# Interface changes in a nanobody designed against a DUF2344 protein

The starting design was a 113-residue nanobody modelled against a DUF2344 domain-containing protein from Bacillota. It lay across a surface made largely of strands, engaging it with both its CDR loops and its framework. All structures and binding effects described here were computed, and none was measured.

Target sequence: MIIRVKFTKKNYLKYISHLDLMRLFQRAFRRGHIPIKYSGGFNPQPKFSIANPLALGIESIEEYMDIDLYKKISTKDFIEIMNKELPDGIRILEAKYTEDKRSISSLISWSYYEIKFTAKKLNNKDEFQDLIGEWLKEDKIIIKKIRRKGNKITERDQDIKSFIGNIVIKDFSSKEDANTESVVRIDCLLKAGDKGNLKPTDFLDAMEKYLDVGIDFDTVEIKRLELFAEEKGRILSPM

Starting nanobody: EVQLVESGGGVVQPGGSLRLSCVASRIDFSSYTFAWYRQTPGNQRDWLATIFDNGQTLYADSVKGRFTVSRDNAKNTVYLQMNSLRPEDTALYYCRDTSYGYWGQGTLVTVSS

The predicted pose of the binder on its target:
Amino acid sequence: MIIRVKFTKKNYLKYISHLDLMRLFQRAFRRGHIPIKYSGGFNPQPKFSIANPLALGIESIEEYMDIDLYKKISTKDFIEIMNKELPDGIRILEAKYTEDKRSISSLISWSYYEIKFTAKKLNNKDEFQDLIGEWLKEDKIIIKKIRRKGNKITERDQDIKSFIGNIVIKDFSSKEDANTESVVRIDCLLKAGDKGNLKPTDFLDAMEKYLDVGIDFDTVEIKRLELFAEEKGRILSPM
Amino acid sequence: EVQLVESGGGVVQPGGSLRLSCVASRIDFSSYTFAWYRQTPGNQRDWLATIFDNGQTLYADSVKGRFTVSRDNAKNTVYLQMNSLRPEDTALYYCRDTSYGYWGQGTLVTVSS
């Protein structure tokens, strides 16, 4: 039986790797005596999966995980037990048993991000909006994907035009001590999952290449606010 | 912590209209983005509409042209105007802030003849 879980990855824990996050959960399951199923065979592994792994350094208030249990426990008890064993910044917010045969990772279709950065060549919000509009009118938006497979490095083009849902300028303010710099905060919806995946850093690289607004990448702060499933044209909360 | 309270639900005949309200407290309302969802028993919550802090709006295809989301920053209130209601619109309607991910308790809309 599958328990589907919503959790946070916040504070200094945004800097732990996906593998370390998996290890944190494995330790919490063991210490909390969670009745998790193990795989068969030579090296049994606990059966759980995290949807759409979050890149290092990104904070999130909405991550999802499926856990395969051999014994039913109340969702209230599961939340209390797990939160006692998890470090600050990783908190279980919601848990529900699901009969959906699709894994949580296969359900996720979109990620919603908040991105904040300094733009060194931009002091006008309307200009920024116009540049974004012109960019999104392009038939294709091509990025280069570099793959390392052993000692081989391959490069291929990927069209990300259909991976960009929308872009909304949330805040725009000029810095008083810089005559061309602005602090910018945007929300954007980016494709996630098996049918296409656009990392926010790749999105920002593509945007800067076209717009040339002088994004200072050392100032970039990214937060994932929502994950969505999509089913027959409907946009759904994964739970 | 953010508190969201939905109201304006009720019983209406097919083809009718309702206006839902979501009053938000304990926030700087004008800087927040809000969304409306609905849920029927045993199903996931359907996203319906988003209104950004700058007033931009997005709609799900299933409600585009029938539903309108709006905000009144002076009253810390988000609205959902629902027109041309159908029995399929019967659900518990929630508002949600996108900064902290809190949900209201919902307001029930029943569309029946």

Residues are numbered sequentially along each chain, without an antibody scheme. Framework residues Q44 to W47 ran beside the target's C-terminal segment, with backbone hydrogen bonds joining the chains and binder D46 forming a salt bridge to target R234. In CDR2, F52 rested against target Y112, V168, K170 and D187. In CDR3, R96 paired with target E62 and E226, and the latter also accepted a hydrogen bond from framework Y37. Each variant was made from, and compared with, the best design up to that point, termed the parent.

## D53->Y

The D53->Y variant ranked worse than the parent. This CDR2 aspartate had formed a salt bridge with target R185, which a neutral tyrosine cannot replace. Lost charge or added bulk may have been responsible, but the variant could not be placed reliably on the target.

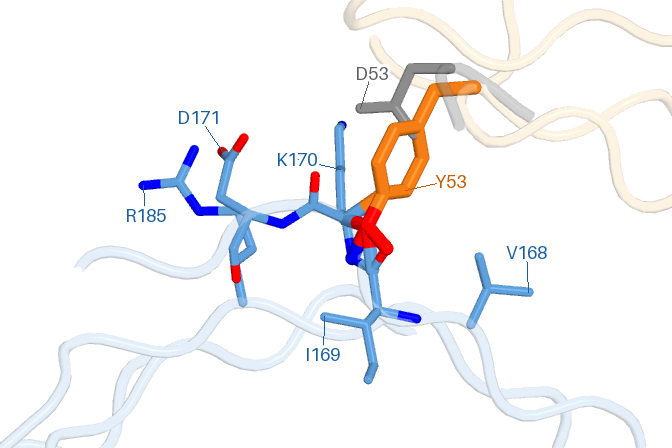
D53->Y beside target K170, D171 and R185, with the old side chain in gray, the new one in orange and target residues in blue. Only one of the repeated predictions is pictured each time, with dashes for its possible hydrogen bonds; the text goes by what most predictions agree on, which may be fewer bonds.

## D53->R/G101->L

Together, D53->R and G101->L were predicted to weaken binding. Arginine reversed the charge facing target R185, while leucine added bulk in CDR3 where glycine had grazed target K6 and I61. Repulsion and crowding were both plausible, but no dependable pose emerged and neither change was tested alone.

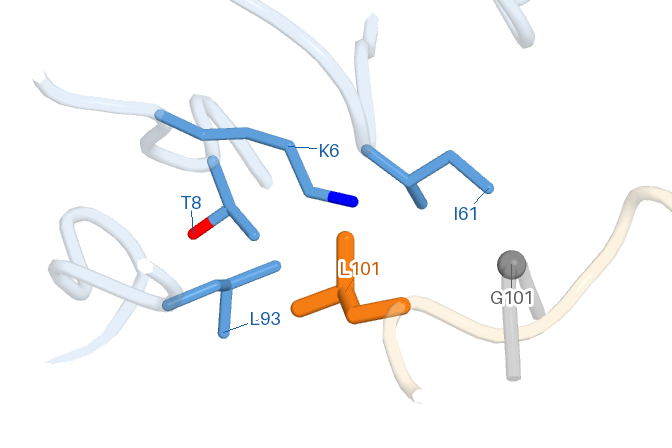
G101->L laid onto the parent's pose, near target K6, T8, I61 and L93.

## T98->L

With T98->L in CDR3, the nanobody was predicted to bind more weakly. Threonine had made only glancing contact with target I61, L225 and E226. The variant's placement was uncertain, although a hydrocarbon side chain would be a poor partner for that glutamate.

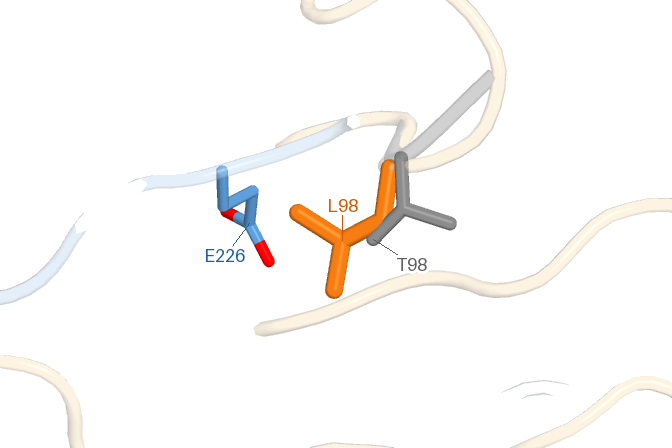
T98->L superimposed on the parent's pose, beside target E226.

## T33->W

The CDR1 change T33->W ranked worse. It removed the hydroxyl that had hydrogen-bonded to target K170 and introduced a large ring that may not have fitted. No trustworthy pose was obtained.

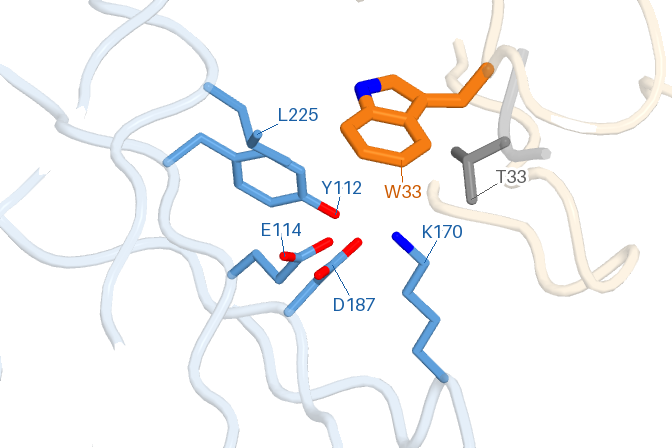
T33->W among target Y112, E114, K170, D187 and L225.

## T33->S

Weaker binding was predicted for T33->S. Serine could in principle preserve the hydrogen bond to target K170, yet the complex was not modelled with confidence. Threonine's methyl group may have helped orient the hydroxyl, though the contacts did not establish this.

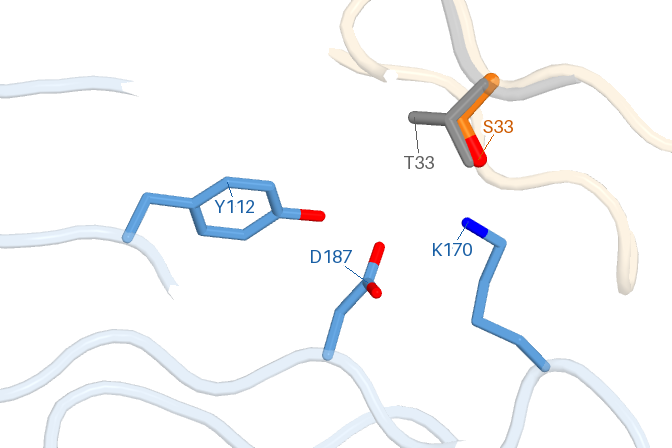
T33->S laid onto the parent's pose, with target Y112, K170 and D187.

## L58->N

The variant carrying L58->N was predicted to bind worse. Leucine in CDR2 had packed against target N166, and the variant had no well-defined pose. A polar neighbour need not call for a polar partner, and leucine's packing probably outweighed any hydrogen bond asparagine could offer.

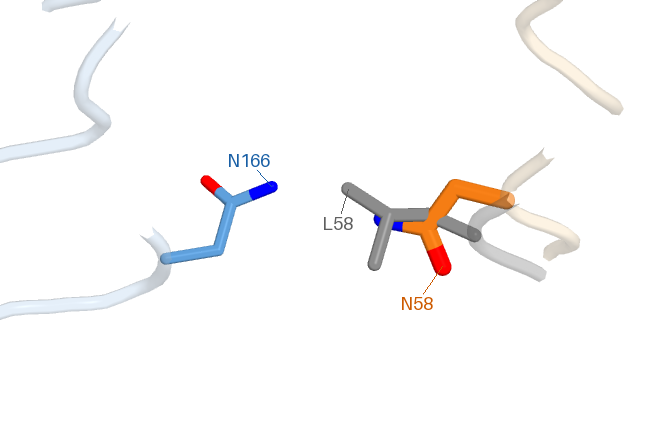
L58->N next to target N166.

## T98->F

T98->F ranked below the parent. An aromatic ring replaced the threonine that had skimmed target I61, L225 and E226, and no reliable binding arrangement was found. As with leucine, nonpolar bulk appeared ill suited to a site bordered by an acid.

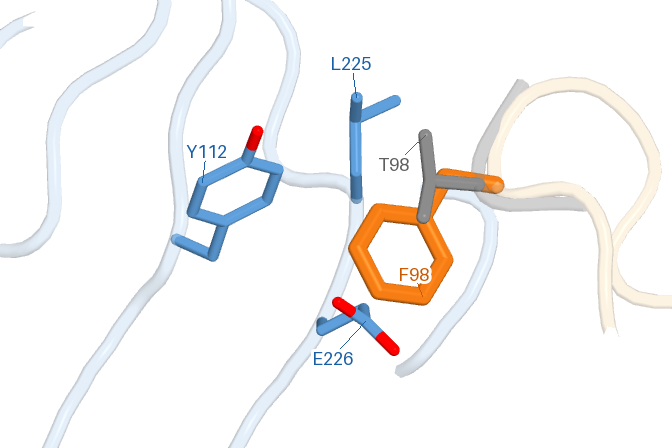
T98->F overlaid on the parent's pose, near target Y112, L225 and E226.

## T98->K/S99->K

The double change T98->K/S99->K was predicted to bind far more tightly. Where threonine had scarcely reached the target, binder K98 packed against target Y112 and formed a salt bridge with E226. Lysine suits such a site because its methylene chain can lie along a ring while its charged tip reaches a carboxylate. Binder K99, like the serine before it, only brushed target I61. The contacts thus pointed to position 98, although the changes were not separated. Both were carried forward.

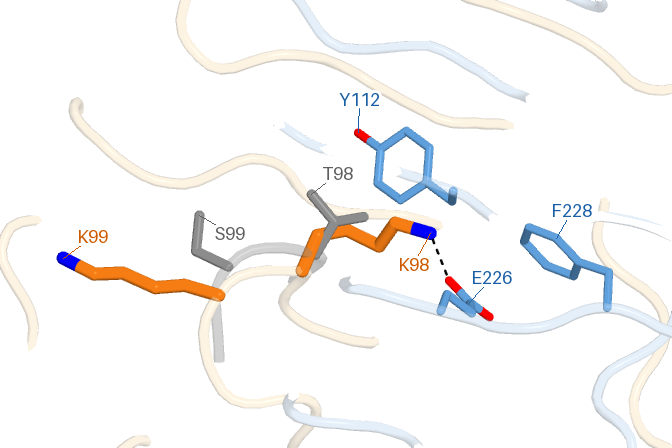
T98->K/S99->K with target Y112, E226 and F228.

## D53->L

Against the new parent, D53->L ranked far worse. In that parent, binder D53 formed salt bridges with target K170 and R185 while lying close to the like-charged D171. The leucine variant could not be positioned with confidence, perhaps because it offered these charged neighbours no polar partner.

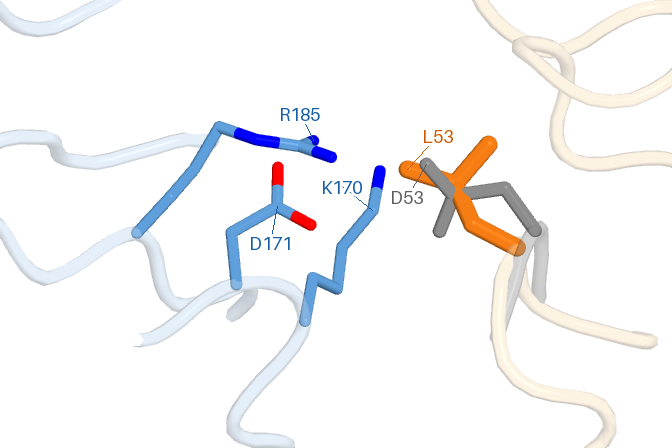
D53->L laid onto the parent's pose, among target K170, D171 and R185.

## F52->Y

F52->Y was predicted to bind more weakly. Tyrosine retained the CDR2 phenylalanine's packing against target Y112, V168, K170 and D187 and added a hydrogen bond to Y112, so the contacts did not explain the loss. Stripping water from the hydroxyl may have cost more than the new bond returned.

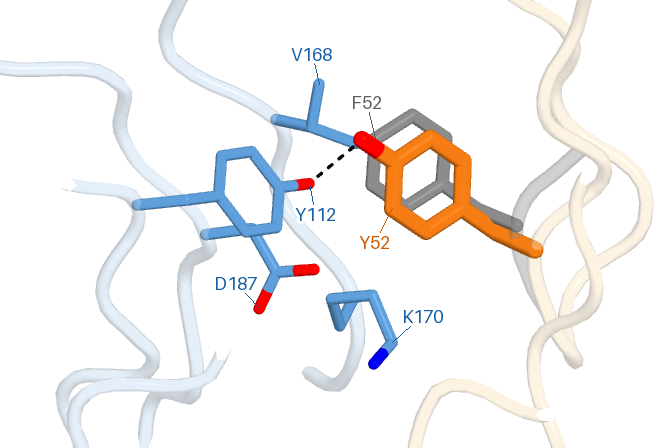
F52->Y against target Y112, V168, K170 and D187.

## D53->Q

The D53->Q variant ranked better and became the parent. Glutamine gave up the salt bridges to target K170 and R185 and packed against K170 instead, while removing a negative charge from beside target D171. Relief of that repulsion probably helped. Since leucine and tyrosine had also removed the charge, glutamine's flexible, polar side chain seemed to matter as well.

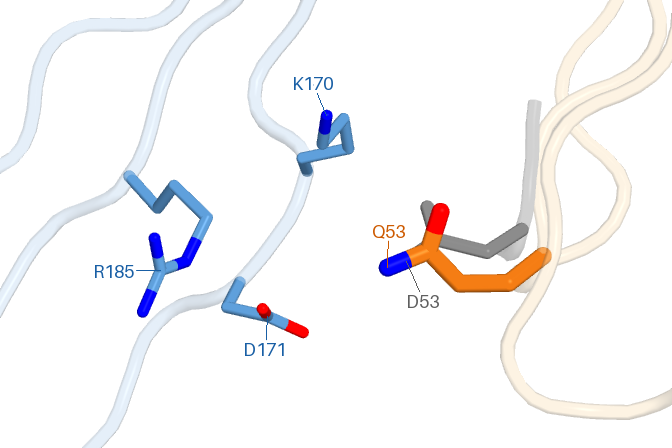
D53->Q with target K170, D171 and R185.

## K98->R

Predicted binding worsened with K98->R. Arginine reproduced lysine's packing on target Y112 and its salt bridge to E226, so the local contacts gave no explanation. Elsewhere, framework D46 lost its packing against target R234, which suggested that the broader side chain might have shifted the nanobody's seating.

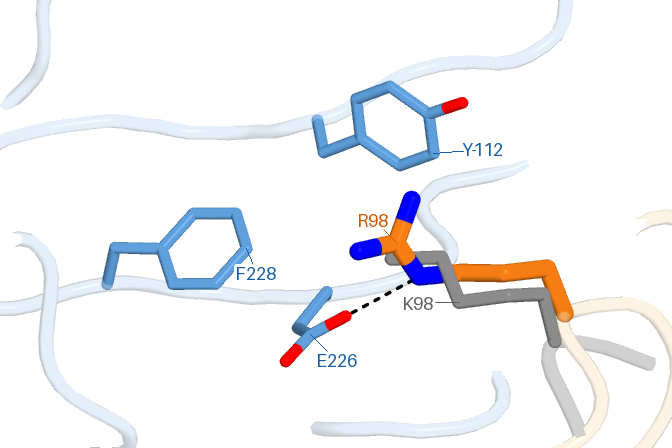
K98->R beside target Y112, E226 and F228.

## Y100->T

With Y100->T, the nanobody was predicted to bind more tightly, and the change was kept. Both residues made only marginal contact with target I61, leaving the gain unexplained by the interface. A smaller, β-branched residue may have favored a suitable CDR3 conformation.

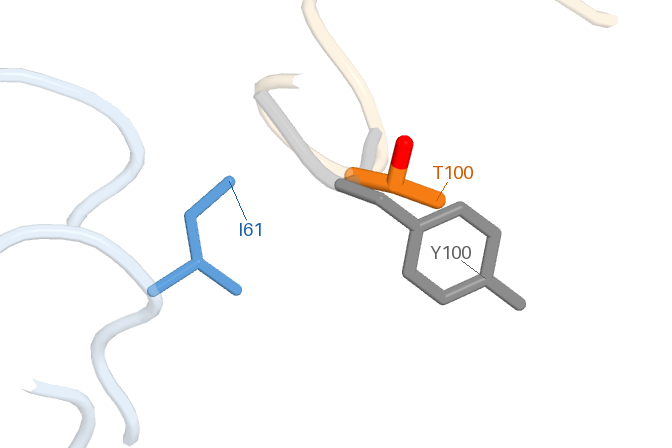
Y100->T near target I61.

## N54->H

N54->H ranked far worse than the parent. The CDR2 asparagine had hydrogen-bonded to the backbone of target I169, and the variant yielded no credible pose. A strand backbone has little freedom to adjust, so histidine's larger ring may have failed to meet the required geometry.

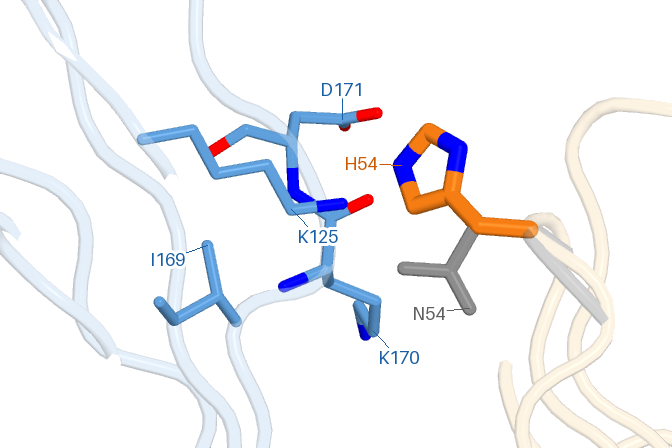
N54->H superimposed on the parent's pose, with target K125, I169, K170 and D171.

## T33->K/K98->M

Much weaker binding was predicted for T33->K/K98->M. Binder T33 only lightly touched target K170 in this parent, and lysine there would bring like charges together. Methionine at position 98 might still pack on target Y112 but could not form the salt bridge to E226. The pose was unresolved, and either change could have contributed.

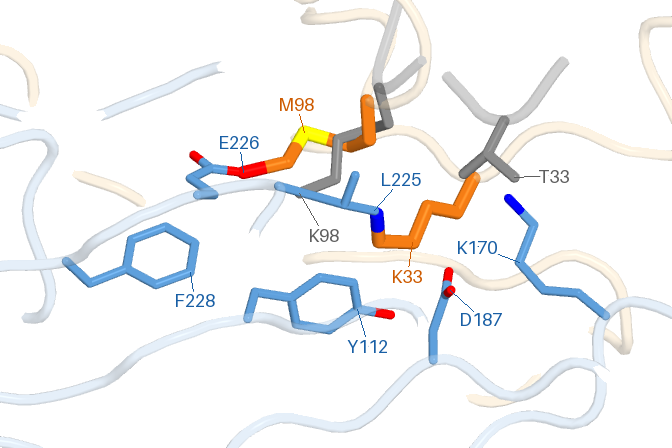
T33->K/K98->M among target Y112, K170, D187 and E226.

## Q53->W/K98->M

The combination Q53->W/K98->M ranked far worse. In the parent, binder Q53 packed against target K170 and now also hydrogen-bonded to D171. The variant exchanged that amide for a bulky ring and removed the lysine charge paired with target E226. It had no reliable placement, and the loss could not be apportioned between the changes.

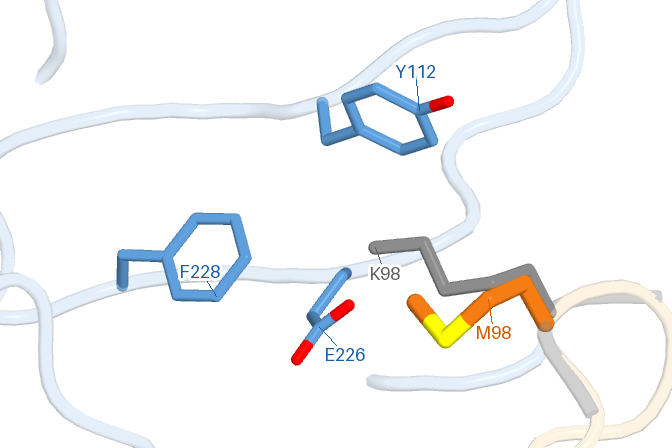
K98->M laid onto the parent's pose, near target Y112, E226 and F228.

## K98->T

Restoring the starting residue through K98->T was predicted to weaken binding greatly. No convincing pose was found, but threonine lacks both the reach that lysine used to pack on target Y112 and the charge that paired with E226. Because binder K99 remained, this variant isolated the importance of K98.

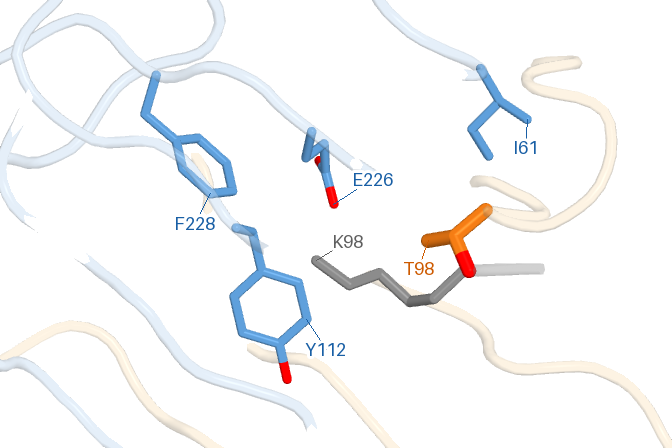
K98->T with target I61, Y112, E226 and F228.

## D53->Q/T98->K/S99->K/Y100->T

The best design overall combined D53->Q/T98->K/S99->K/Y100->T. It ranked far better than the start, and its interface was predicted with moderate confidence.

Final nanobody: EVQLVESGGGVVQPGGSLRLSCVASRIDFSSYTFAWYRQTPGNQRDWLATIFQNGQTLYADSVKGRFTVSRDNAKNTVYLQMNSLRPEDTALYYCRDKKTGYWGQGTLVTVSS

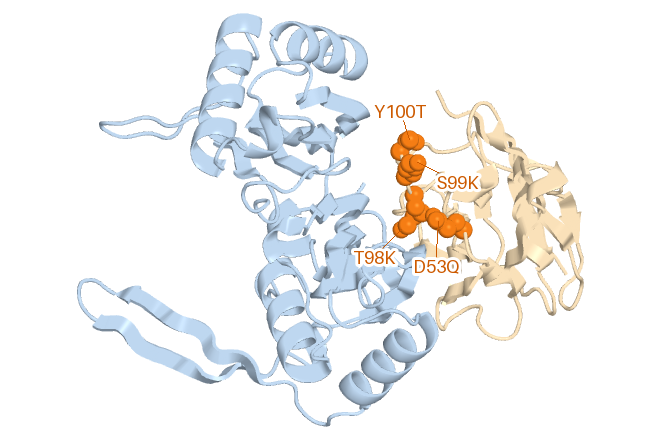
The whole final complex, with the target in pale blue, the binder in pale orange and the side chains that differ from the start as orange spheres.

## What the target wanted from a binder

The predictions most clearly favored lysine at binder position 98, where it lay against target Y112 and joined binder Y37 and R96 around target E226. Short or nonpolar residues ranked worse there, as did arginine. Threonine was preferred to tyrosine at position 100 despite little contact, while the contribution of K99 remained unknown.

In CDR2, the models favored phenylalanine at 52 and leucine at 58 for packing, a neutral amide at 53 beside target K170 and D171, and asparagine at 54 to bond with the backbone of target I169. Threonine was preferred at CDR1 position 33. Framework residues 44 to 47 held the target's C-terminal segment in both the starting and final models, but were never varied.

The predictions argued against hydrophobic bulk at binder positions 53 and 98, both of which faced charged residues, and against larger rings in place of T33 or N54. They also discouraged treating similar residues as interchangeable, since T33->S, F52->Y and K98->R all ranked worse. This surface appeared to require a close match in side-chain shape as well as in charge and polarity.